Interviewer: What is the target?

Designer: Ribosome-binding factor A from Hydrogenothermaceae, or possibly one domain of it.

Interviewer: The target sequence is MREKSHRMEKVNSMLKKELSEIISEEIALSKDNFITVSFVDTTADLSEAQVFISALKDEEEILEVLNKQSGHIRYVLGKRIRIKKTPKLLFKKDIFELNISL

The starting minibinder is SEKLIKLFKEKIEFAQKIIESSFISSLYRIFIKIINGDYSLEEIVEEMSKLDKEINKADSKDADILQDILTLAMKLLRIKEQQ

Predicted complex (target, then binder):
């Protein structure tokens, strides 16, 4: 039971780490801005991963850039990971922001 | 912001019990600067970016937890900057 959930947790954690590095290397930010990958939610068949992003500033513009660059980011990701399939990437606003915006 | 501060403290206290203290100390330092307003925006962002890169470079099994705490610090900074 937990083994299946544990596998997807490991995949999501590995993708979070690799995407954090790729984004920092590929996306130019102004000196007063900061971007984080909050978490990754990957489908069990590895076809798609939703990548939740938070930024200090210009979050919507950053999401637009990331989604326009998603093919390139996926290509770079595929060279770095050792899983059966490199998922398509969809960058979305961090859901924790919704929980915190009381 | 009280909710974010509480979450930060809970996460970092948990992390202290299981993780190497050098990253924890850096996260606390960033947090204190943000709370006290003792920062310039570019300097604190540079500190956060540098720490993020160091956490990733260490390739630690604990990187997710440390980066979650850093994300909470960024969210607190965002609120502080909006007043």
């Amino acid at each position: 039971m937990r083994e299946k959930s544990h596998r997807m947790e490991k995949v999501n954690s590995m993708l979070k780490k690799e995407l954090s590095e790729i984004i920092s290397e590929e996306i130019a930010l102004s000196k007063d801005n900061f971007i984080t990958v909050s978490f990754v939610d990957t489908t069990a068949d590895l076809s798609e991963a939703q990548v939740f992003i938070s930024a200090l500033k210009d979050e919507e513009e950053i999401l637009e850039v990331l989604n326009k660059q998603s093919g390139h980011i996926r290509y770079v990701l595929g060279k770095r990971i050792r899983i059966k399939k490199t998922p398509k990437l969809l960058f979305k606003k961090d859901i924790f922001e919704l929980n915190i915006s009381l | 912001s009280e909710k974010l501060i509480k979450l930060f403290k809970e996460k970092i206290e948990f992390a202290q019990k299981i993780i190497e203290s050098s990253f924890i100390s850096s996260l606390y330092r960033i947090f204190i600067k943000i709370i006290n307003g003792d920062y310039s925006l570019e300097e604190i962002v540079e500190e956060m970016s540098k720490l993020d890169k160091e956490i990733n470079k260490a390739d630690s099994k604990d990187a997710d937890i440390l980066q979650d705490i850093l994300t909470l610090a960024m969210k607190l900074l965002r609120i502080k900057e909006q007043q």

Where does it sit?

Designer: Mainly its third and fourth helices cover the target's strand residues Phe34 and Thr36 and loop residues Asp32 and Leu56, with salt bridges to Lys16, Glu59, Asp94 and Glu97. Every structure, and every gain, loss or tie, is computed rather than measured.

Interviewer: Does V45R with D59Q make a stronger or weaker binder than the start?

Designer: Much weaker, by prediction. In helix 3, Arg45 trades valine's contact with target Asn33 for Leu56, while loop residue Gln59 only grazes target Lys17 and Glu21. Binder Leu41 and Glu42 lose their packing, so the bulky arginine may disturb that edge.

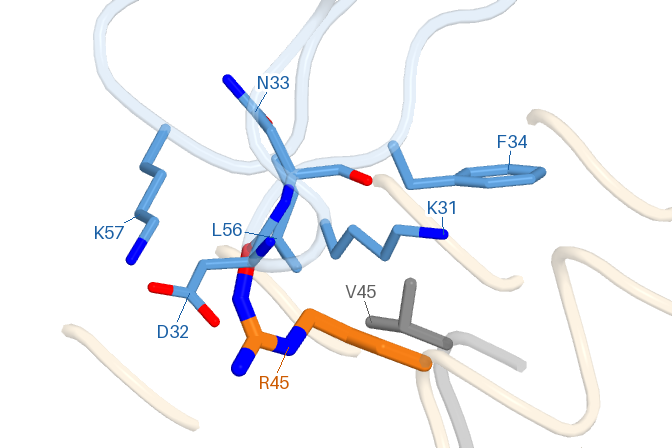
V45R near target Asp32, Asn33 and Leu56, with the old side chain gray, the new orange and target residues blue. Only one of the repeated predictions is pictured each time, with dashes for its possible hydrogen bonds; the text goes by what most predictions agree on, which may be fewer bonds.

Interviewer: Does binding get worse or better with A58L and S60P?

Designer: Better, the prediction says. Neither position had a steady contact. Now loop residue Leu58 brushes target Lys17, and Pro60 rests against target Ser13, Met14 and Lys17. Proline suits a helix start and may steady helix 4, though the substitutions aren't separated. Both enter the incumbent, our best design so far.

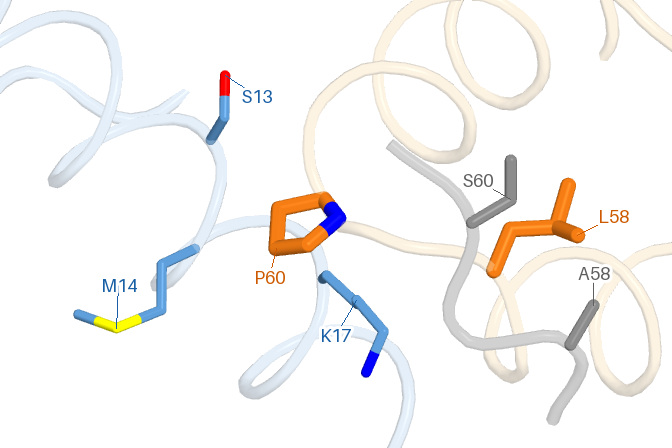
S60P and A58L beside target Ser13, Met14 and Lys17.

Interviewer: Pick the word for K3M with T71S: stronger or weaker?

Designer: Weaker, by a large computed margin. Position 3, in helix 1, has no steady contact either way. In helix 4, Ser71 still touches target Thr36 but loses threonine's hydrogen bond, perhaps because the missing methyl oriented the hydroxyl.

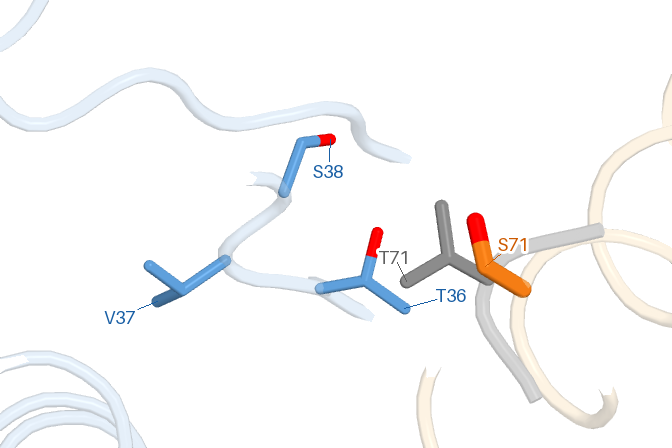
T71S near target Thr36, Val37 and Ser38.

Interviewer: Is binding better after Q67R and K75I, or not?

Designer: Not. It's predicted to be far worse. In helix 4, Ile75 touches target Glu97 but cannot keep lysine's salt bridge to Asp94. Arg67 adds contact with target Ser20, yet puts positive charge beside Lys16. Either could hurt.

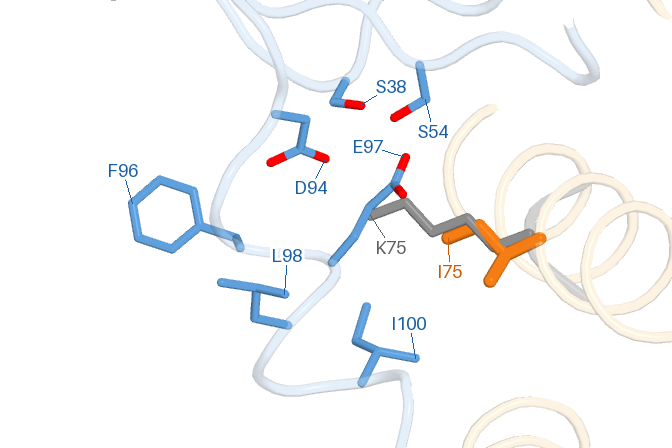
K75I near target Asp94, Phe96 and Glu97.

Interviewer: Is the D52F, A63W and L70W variant stronger or weaker than the incumbent?

Designer: Far weaker in the model, which cannot place it reliably. Binder Asp52 and Leu70 lay against target Phe34, and Ala63 against Lys17. These large rings together may overcrowd the interface.

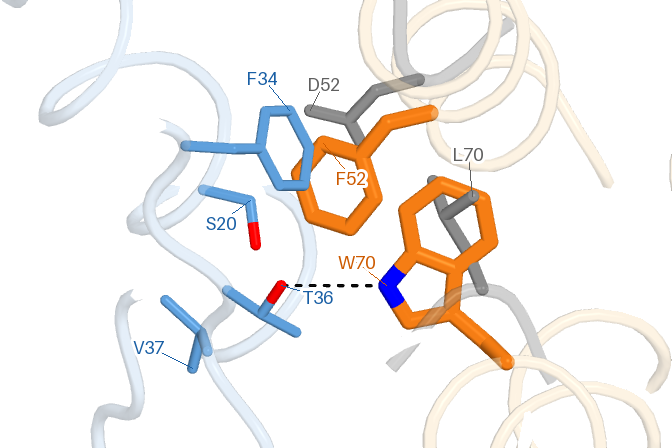
D52F and L70W near target Phe34 and Thr36.

Interviewer: Do V45L, D59Y and M74I make binding worse or better?

Designer: Much worse, as computed, with no dependable arrangement. Binder Val45 touched target Asp32 and Asp59 grazed Lys17, while Met74, in helix 4, spanned target Phe34, Thr36 and Ser54 through Leu56. Isoleucine, branched near the backbone, might fit there poorly, but that is a guess.

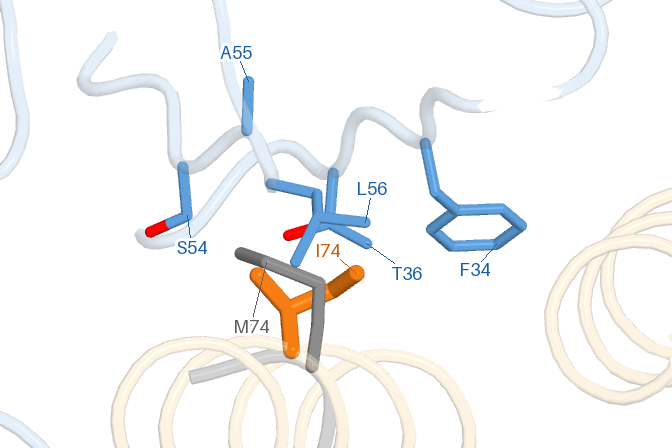
M74I near target Phe34, Ser54 and Leu56.

Interviewer: Which word fits L41N, E42Q and K75W, stronger or weaker?

Designer: Weaker, in prediction. In helix 3, Asn41 and Gln42 loosen their hold on target Asp32. Trp75 hydrogen-bonds to target Ser54 and lies against Asp94 and Phe96, but gives up the salt bridge. The new contacts apparently don't cover the losses.

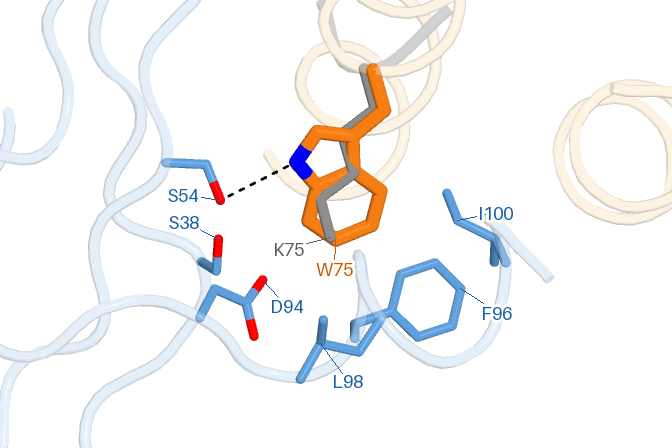
K75W near target Ser54, Asp94 and Phe96.

Interviewer: Is binding better after K3Y and L72F?

Designer: No, it's expected to be worse. Tyr3 stays off the target. In helix 4, Phe72 meets target Leu98, which leucine only skimmed, while binder Met74 loses target Thr36. A small shift is possible, but the contacts give no clear explanation.

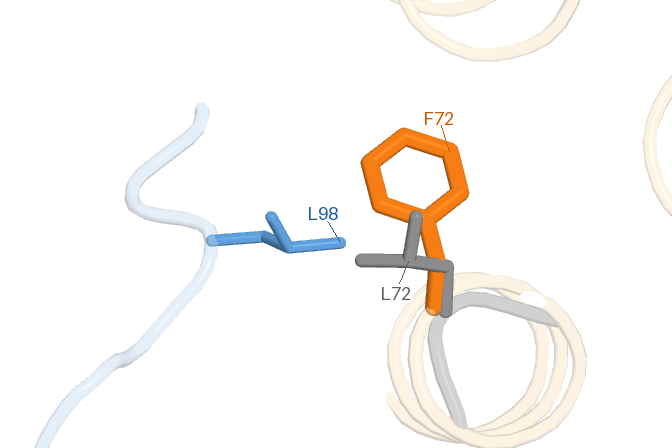
L72F beside target Leu98.

Interviewer: Are L41Y and V45P a move toward stronger or weaker binding?

Designer: Far weaker, by prediction. Tyr41 hardly reaches target Asp32, where leucine packed. Pro45 adds target Asn33 and Leu56, but proline within a helix breaks backbone hydrogen bonding and may distort helix 3.

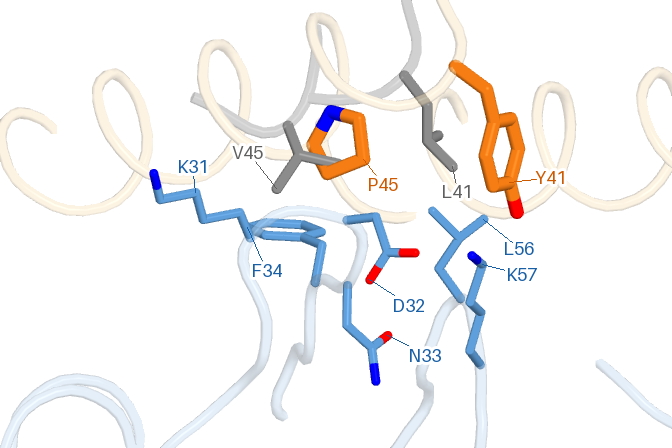
V45P and L41Y near target Lys31, Asp32 and Asn33.

Interviewer: Does binding get worse or better with P60N, L70I and K75E?

Designer: Much worse in the model, and the binder's placement becomes uncertain. The round removes the proline against the target helix, reshapes a contact with target Phe34, and reverses the charge facing Asp94. Repulsion is a plausible contributor.

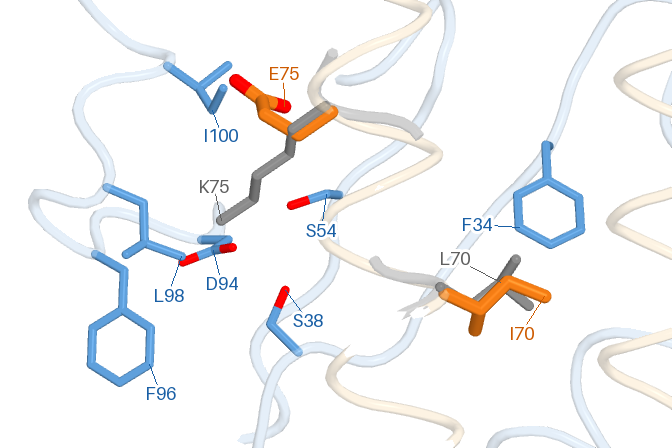
K75E and L70I near target Asp94 and Phe34.

Interviewer: Choose for E42F, V45A and L58V: stronger or weaker?

Designer: Predicted far weaker. Phe42 and Ala45 keep their partners on the target's Lys31–Asp32 loop, and Val58 still grazes Lys17. Elsewhere, binder Pro60, Asp64 and Thr71 lose some packing, hinting that helix 4 sits less well. The cause is unclear.

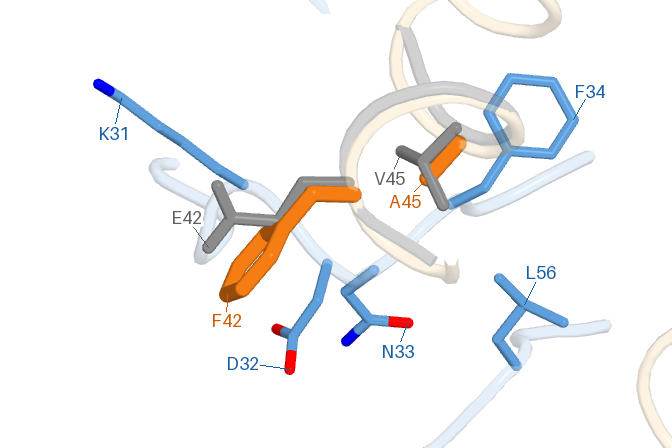
V45A and E42F near target Lys31 and Asp32.

Interviewer: Is binding better after S49R, A63F and M74L, or not?

Designer: Better, yes, as computed. In helix 3, Ser49 scarcely met target Phe34, whereas Arg49 lies against it and hydrogen-bonds to the backbone of target Ser30 and Asn33. In helix 4, Phe63 extends alanine's contact with target Lys17 to Lys16 and Ser20, probably using the lysines' nonpolar stems. Leu74 trades target Leu56 for Ile35. The credit can't be divided, and all three join the incumbent.

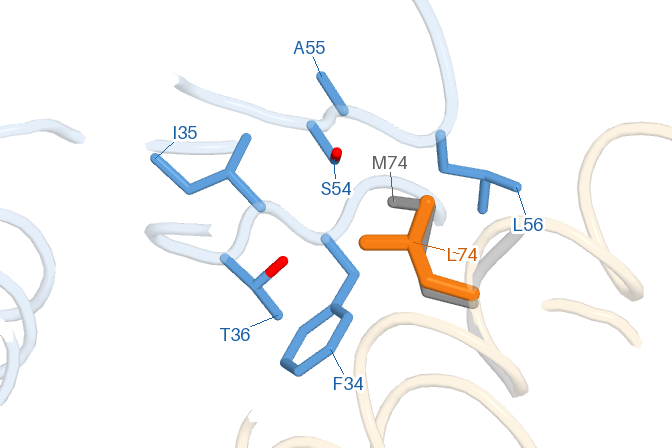
M74L near target Phe34, Ile35 and Ala55.

Interviewer: Is the D68N and L77Y variant a stronger or weaker binder?

Designer: Weaker, the model says. Both sit in helix 4. Tyr77 touches target Leu56 as leucine did, while Asn68 turns the salt bridge with target Lys16 into a hydrogen bond. That suggests the negative charge matters.

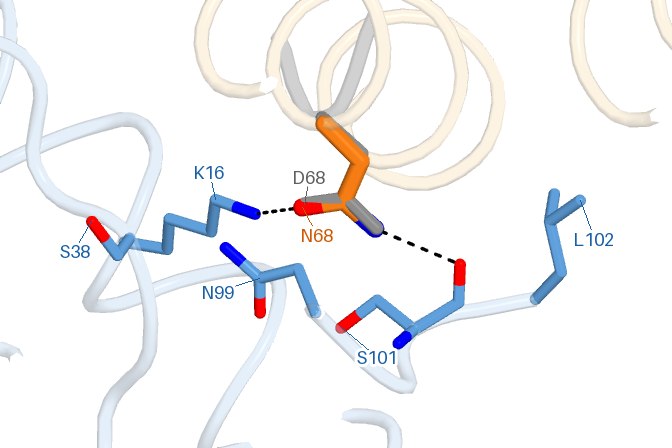
D68N beside target Lys16.

Interviewer: Do K3R, E42Q and L70R make binding worse or better?

Designer: Far worse, predictions suggest. Arg3 newly reaches target Ile100, and Gln42 keeps glutamate's contacts. Arg70 adds a hydrogen bond to target Thr36 but brings charge into the nonpolar packing around Phe34, which may be costly. Binder Asp52, Pro60 and Phe63 also lose contacts.

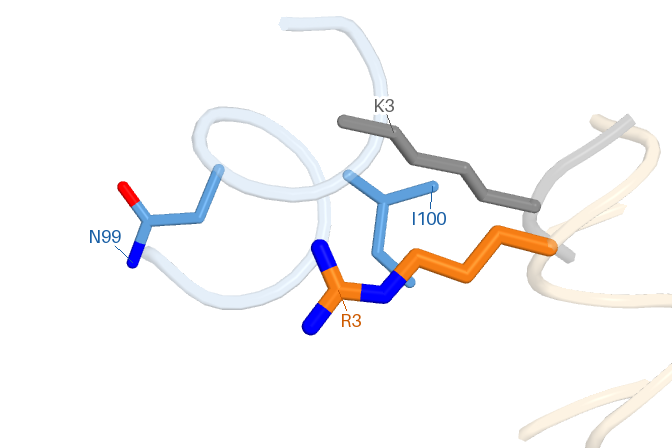
K3R near target Asn99 and Ile100.

Interviewer: Pick the word for L74E with R78E: stronger or weaker?

Designer: Much weaker in prediction, with no trustworthy binding position. Glu74 puts charge where leucine nestled against target Phe34 and Ile35. Arg78, further along helix 4, bonded to the target's Ala55 backbone and paired with Glu59, and glutamate would probably repel that acid.

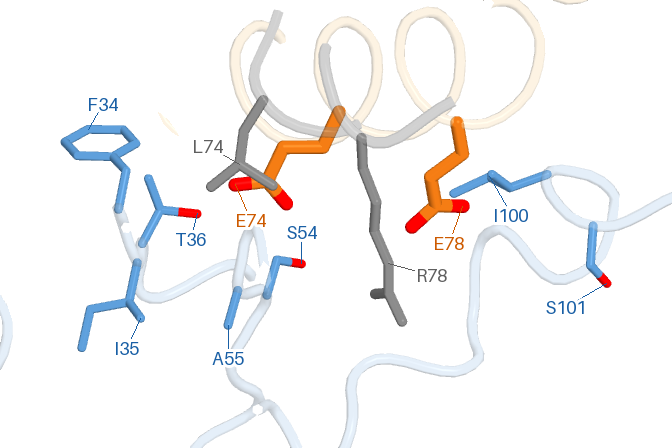
L74E and R78E with target Phe34, Ile35 and Ala55.

Interviewer: Is binding better after N56M and A73L?

Designer: Yes, it's predicted to be better. In helix 3, Met56 keeps the backbone hydrogen bond to target Lys17 and replaces asparagine's side-chain bond with packing along target Ser20, Glu21 and Ser24. Its flexible chain may suit that helix face. Position 73, in helix 4, has no steady target contact either way, though leucine could help internally. Both are kept.

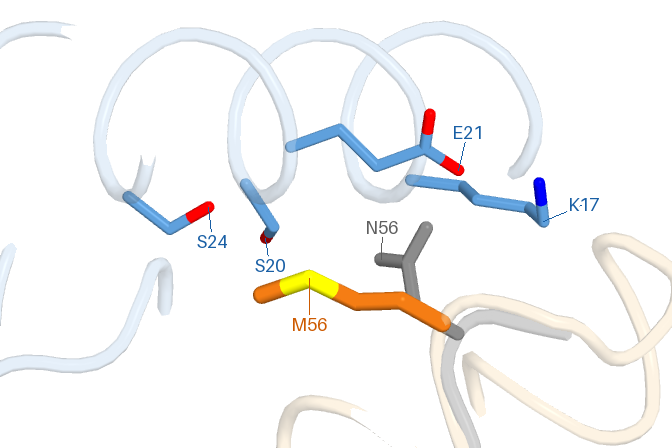
N56M beside target Lys17, Ser20, Glu21 and Ser24.

Interviewer: Which design is best overall?

Designer: That one, carrying S49R, N56M, A58L, S60P, A63F, A73L and M74L. It is predicted to bind far better than the start, with a confidently modelled interface.

Its sequence is SEKLIKLFKEKIEFAQKIIESSFISSLYRIFIKIINGDYSLEEIVEEMRKLDKEIMKLDPKDFDILQDILTLLLKLLRIKEQQ

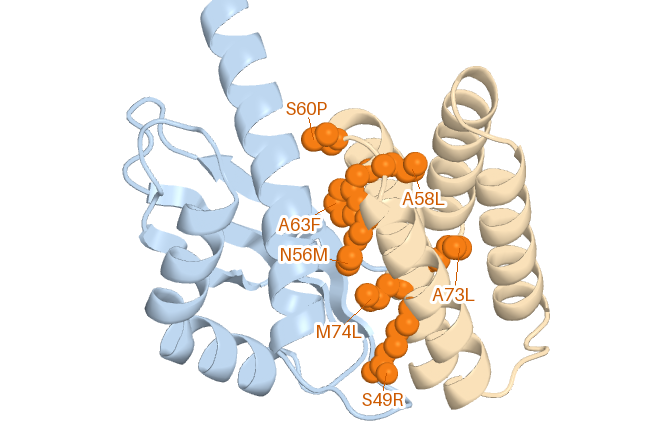
The final complex, target pale blue and binder pale orange, with side chains that differ from the start as orange spheres.

Interviewer: What does this target want from a binder?

Designer: The predictions favor a nonpolar center, with binder Met48, Leu70 and Leu74 around target Phe34, and Leu77 on target Leu56. Along the target helix from Ser13 to Ser24, they favor packing by binder Met56, Pro60 and Phe63. Binder Arg49 supplies a long hydrogen-bond donor to the target's loop backbone, and Thr71 a hydroxyl for target Thr36.

Around these, they favor complementary charges: binder Asp64 and Asp68 facing target Lys16, Lys75 facing Asp94, and Arg78 facing Glu59 and Glu97.

They disfavor removing those charges, putting charge at binder positions 70 or 74, adding several bulky rings together, and altering binder Leu41, Glu42 or Val45 beside the target's Asp32 loop. Since substitutions always come in groups here, each preference is an inference.